Target, D,D-heptose 1,7-bisphosphate phosphatase from a Verrucomicrobiota bacterium: MKSGRFKAVFLDRDGTLMVDPGYPSKPEQVQVLAGVKEGLTSLRSAGFTLVIVTNQSGIGRGFFTETDFWAVQTRLGTLLGVDLINTTYFCPDHPEKASNRRKPGPGMLFEAADDLDISLGESFMIGDKASDIEAGLNAGVKACVWITEAANVTFAGRKNVWIAPDFKTAVELVLLGEVPKV

Starting design, a 67-residue minibinder: MELDDIESQEELEREIKRIAEEEGPEAARRFWKRYARENRLSLEERLRAIRFFRRNGFRSDGRYVPR

The site combines an acidic helical stretch of the target (E111, D114, D115) with a mostly uncharged patch (F6, T49, N86, T87, L116), flanked by R5, W70 and R101. Binder helix 2 lies against the aspartates, while helix 3 covers the patch. All structures and outcomes here are computed predictions, not measurements, and would need experimental testing. Each mutant is compared with the parent sequence, meaning the best design up to that point.

The first mutant, R29H in helix 2, makes no real difference to the calculation. The arginine has no stable partner on the target, whereas histidine hydrogen-bonds to target D115. That bond brings no clear advantage here, so the parent sequence keeps R29.

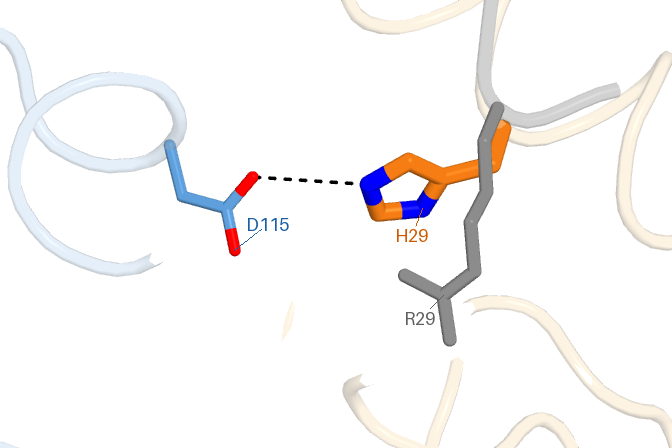
R29H near target D115, with the old side chain in gray, the new one in orange and target residues in blue. Throughout, dashed lines are the polar contacts of just the one model drawn; some don't hold up in repeat predictions, and the text doesn't count them.

K33L with I50L is favored by the calculation. In helix 2, leucine gives up the lysine's salt bridge to target D114 but still rests against that residue. In helix 3, I50 touches only target L116, while L50 also reaches T87 and D115. Leucine branches farther from the backbone and generally suits helices better, which may help it fit, but the gain cannot be assigned to either edit alone. Both enter the parent sequence.

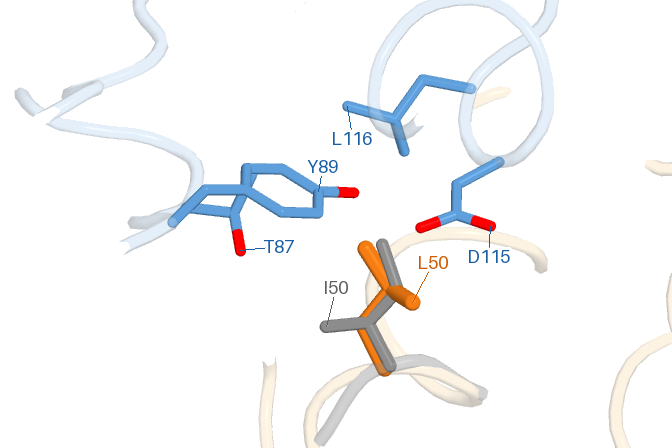
I50L among target T87, Y89, D115 and L116.

Combining L47R and S60G is computed to be unfavorable. L47 in helix 3 lies against target N86, T87 and L116; arginine retains only N86, and binder L50 loses T87 too. In the loop after that helix, S60 merely grazes the target, while glycine makes a backbone hydrogen bond to target R101. A charge on the uncharged patch or a floppier loop could be responsible, and neither edit is kept.

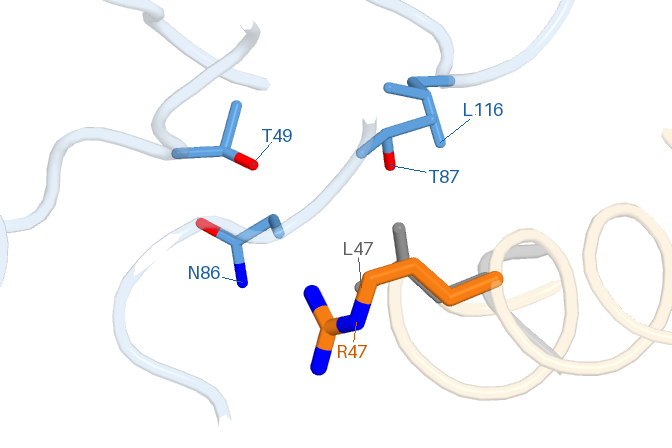
L47R with target T49, N86, T87 and L116.

The calculation disfavors L41Y, in the loop leading into helix 3. Either residue hydrogen-bonds to target R5 through its backbone, so the larger ring adds no new interaction. Binder L50 slips off target T87, but the contacts offer no clear explanation. L41 stays.

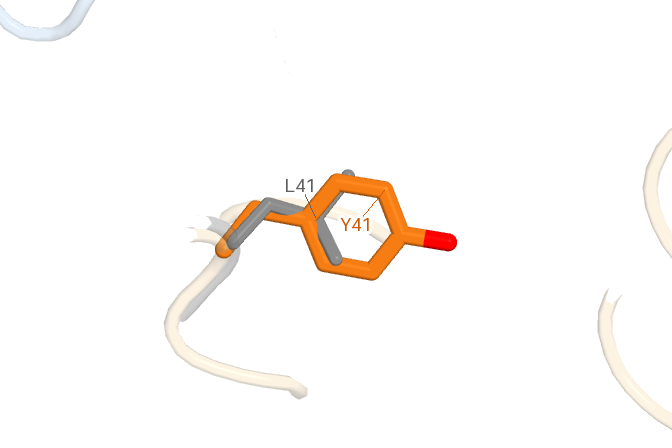
L41Y, with no target residue close enough to be drawn.

R46E plus L50F, both in helix 3, is strongly disfavored, and the binder can no longer be placed reliably. In the parent sequence, R46 hydrogen-bonds to the backbone of target D114 and D115 and lies along L116 and D117. Glutamate cannot donate those bonds and would bring negative charge to an acidic surface. Phenylalanine might also crowd the space L50 fills. The pair is discarded.

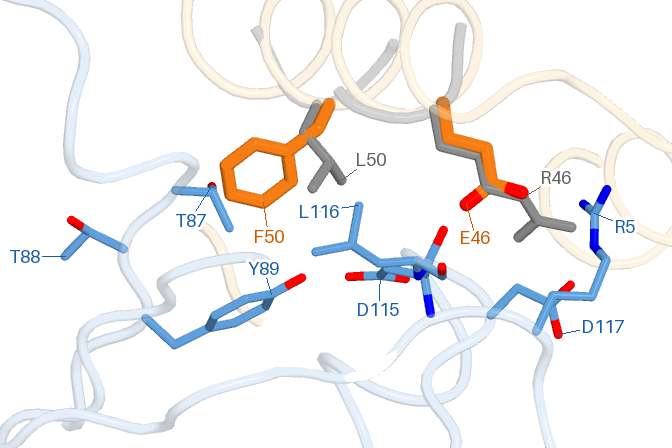
R46E and L50F laid onto the earlier design's pose, near target R5, T87, Y89, D115, L116 and D117.

With L47I, the computed result is essentially unchanged. Isoleucine keeps the contact with target N86 and drops those with T87 and L116. Since arginine loses the same contacts, that loss alone probably does not explain the L47R/S60G result. The parent sequence retains leucine.

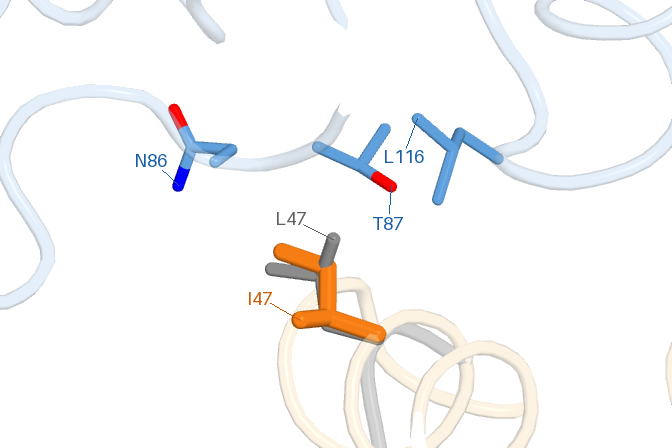
L47I beside target N86, T87 and L116.

L43I together with G62A also comes out level. At the start of helix 3, isoleucine sits against target F6, T49 and L116 just as leucine does, suggesting that either aliphatic shape fits. In the C-terminal loop, G62 has no lasting contact and alanine only brushes target R101. Neither is carried forward.

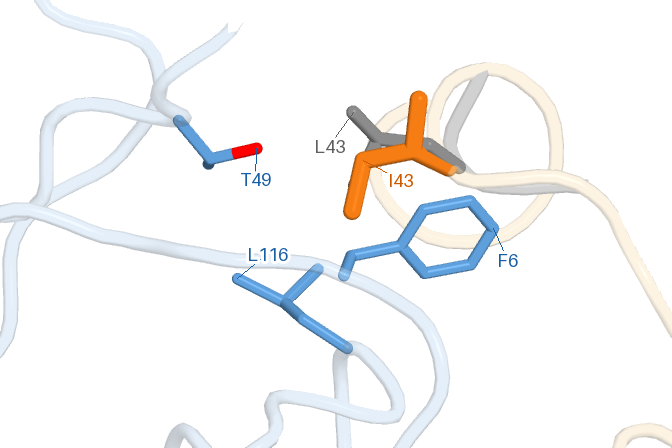
L43I against target F6, T49 and L116.

R46V is computed to be highly unfavorable. Valine still touches target L116 but has neither the reach nor the donors for arginine's hydrogen bonds. The binder shifts: its R29 pairs with target E111, its W32 bonds to the D115 backbone and its L33 meets D117, while its L43 and L47 lose L116 and T87, respectively. This single edit suggests that R46 holds helix 3 in register, a role worth more than relieving its proximity to the positive target R5. R46 stays.

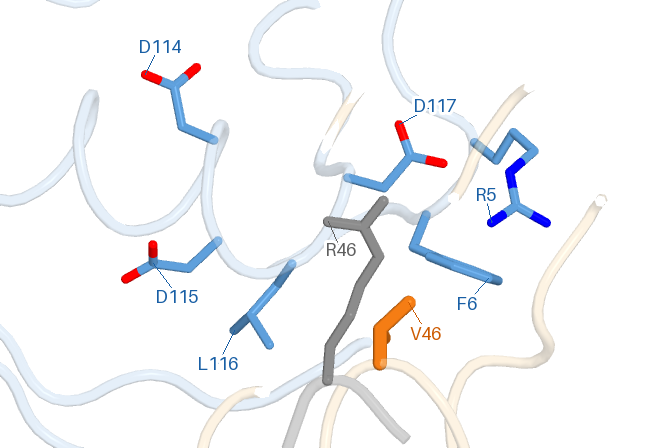
R46V with target R5, F6 and D114 through D117.

The mutant pairing R46E with L47F is heavily disfavored as well, and no dependable binding arrangement emerges. It removes the arginine that bonds to the target backbone and puts a bulky ring where leucine meets target N86, T87 and L116. The result fits a need for R46, although this pair cannot separate the two effects. Both edits are dropped.

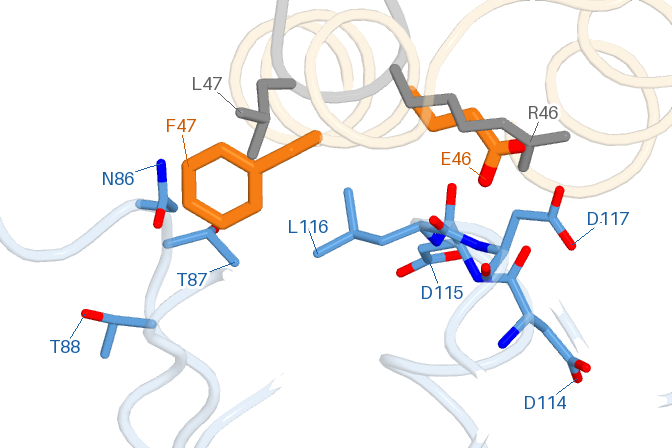
R46E and L47F laid onto the earlier design's pose, near target N86, T87, T88 and D114 through D117.

On its own, L47F is computed to be very unfavorable. The binder adopts a different pose, with phenylalanine against target W70 and F90 in place of leucine's N86, T87 and L116. The ring presumably fits poorly in the original position, and finding aromatic partners elsewhere does not compensate. L47 remains.

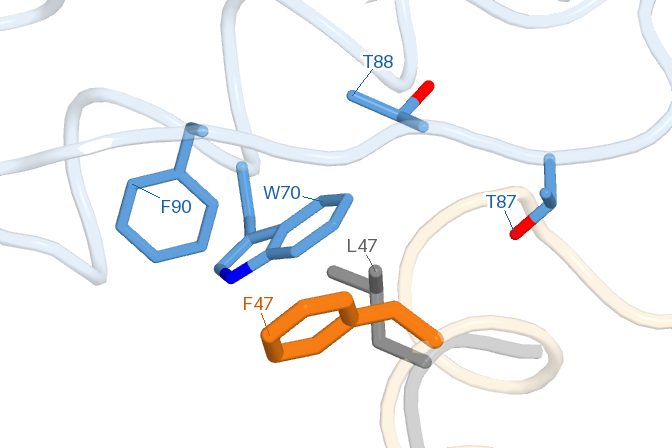
L47F near target W70, T87, T88 and F90, with the old binder laid onto the new pose.

The calculation is indifferent to R40K, in the loop before helix 3. Arginine sits close to the like-charged target R5, while lysine, still positive, makes only glancing contact with it. Binder S60 also gains a hydrogen bond to target R101. These changes yield no net benefit, and the parent sequence stands.

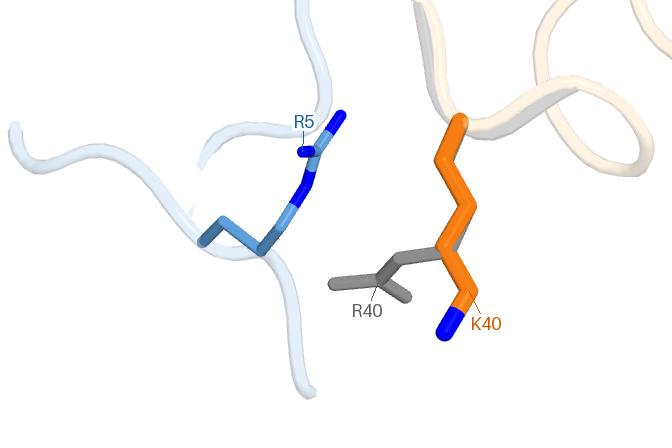
R40K beside target R5.

L43Y with S60D is sharply disfavored, leaving the binder's placement uncertain. Tyrosine may be too large or polar for leucine's seat on target F6, T49 and L116. Aspartate adds a charge where serine skims a mixed surface that includes target R101 and E111. Either edit could be at fault, and neither is retained.

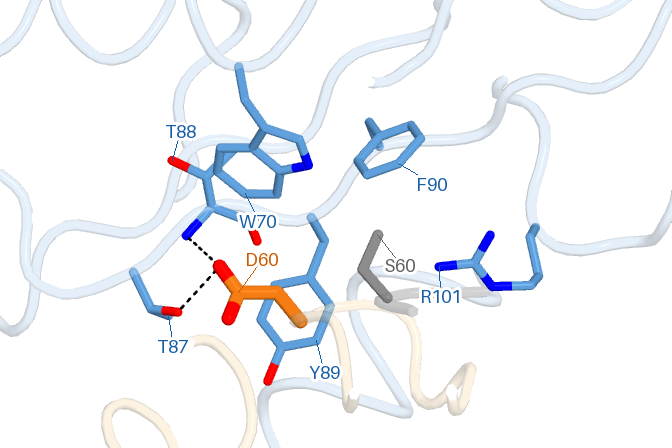
S60D near target W70, T87 through F90, and R101.

R29H, now in the K33L/I50L background, is computed to be favorable. Here R29 forms a salt bridge with target D115, and histidine replaces it with a hydrogen bond. A shorter, less flexible side chain may cost less to hold in place, though the contacts do not establish why the same edit was neutral earlier. Evidently an edit's computed value can depend on the surrounding sequence. H29 joins the parent sequence.

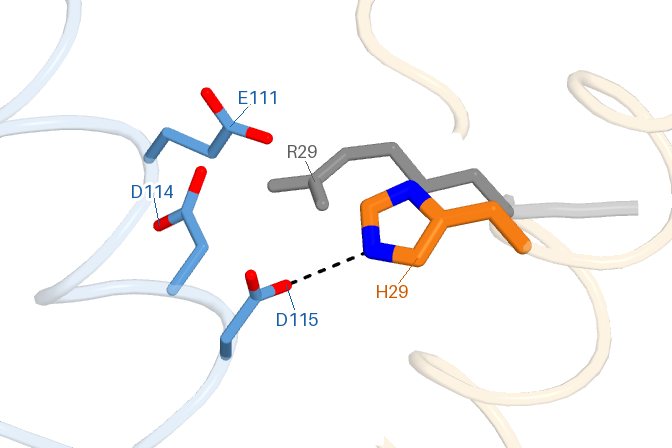
R29H with target E111, D114 and D115.

The combination of W32Y and S60P is disfavored by the calculation. In helix 2, tryptophan leans on target D115, whereas tyrosine hydrogen-bonds to its backbone. Neither serine nor proline at 60 holds a steady contact, but binder D61 now approaches the like-charged target E66. Proline may be redirecting the loop toward that repulsion. The pair is not kept.

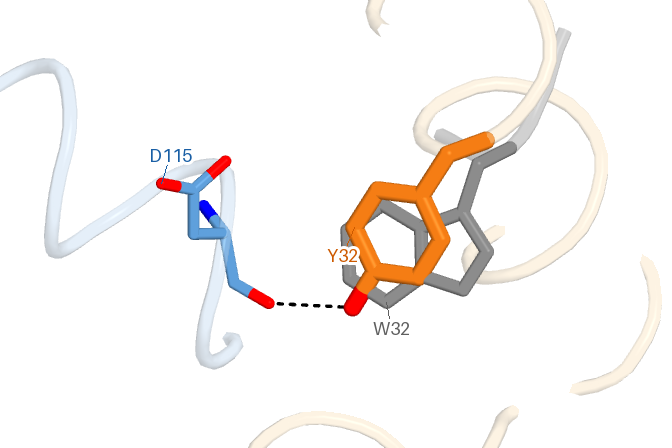
W32Y beside target D115.

W32Y alone is computed to be neutral. Tyrosine again trades tryptophan's surface contact for a hydrogen bond to the backbone of target D115, apparently an even exchange. That points to S60P, alone or in combination, as the source of the previous penalty. W32 stays.

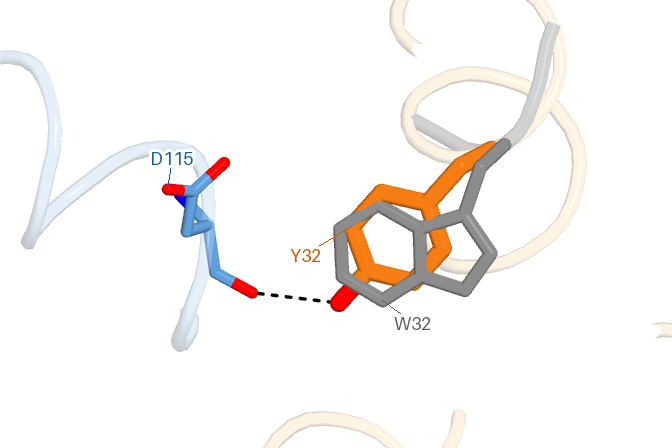
W32Y as a single edit, with target D115.

The best design carries R29H, K33L and I50L, and is favored over the start with a confidently predicted interface: MELDDIESQEELEREIKRIAEEEGPEAAHRFWLRYARENRLSLEERLRALRFFRRNGFRSDGRYVPR

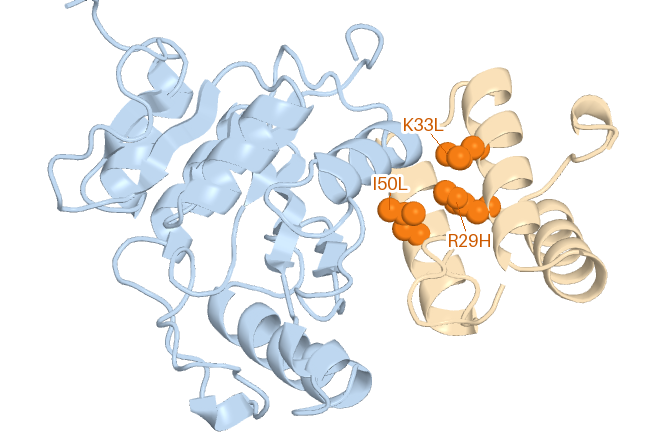
The whole final complex, with the target in pale blue, the binder in pale orange and side chains that differ from the start as orange spheres.

For this target, the predictions favor arginine at binder position 46, donating hydrogen bonds to the backbone of target D114 and D115. Around it, they favor medium-sized aliphatic side chains gathered about target L116: leucine or isoleucine at 43 and 47, and leucine at 50, which was introduced together with L33. Facing target D114 and D115, the preferred helix 2 has histidine at 29, tryptophan or tyrosine at 32 and leucine at 33, so these aspartates do not seem to require salt bridges from that helix.

At the edges, the final model has binder R54 on target W70, R59 paired with target E111, and D61 paired with target R101, although none of these binder residues was varied. Position 40 accepts arginine or lysine.

The clearest things to avoid, on these predictions, are replacing R46 and putting phenylalanine at 47, with a smaller penalty for tyrosine at 41. Aromatics at 43 or 50, arginine at 47, and glycine, aspartate or proline at 60 appear only in disfavored double mutants, so they are suspect but their individual effects remain unresolved.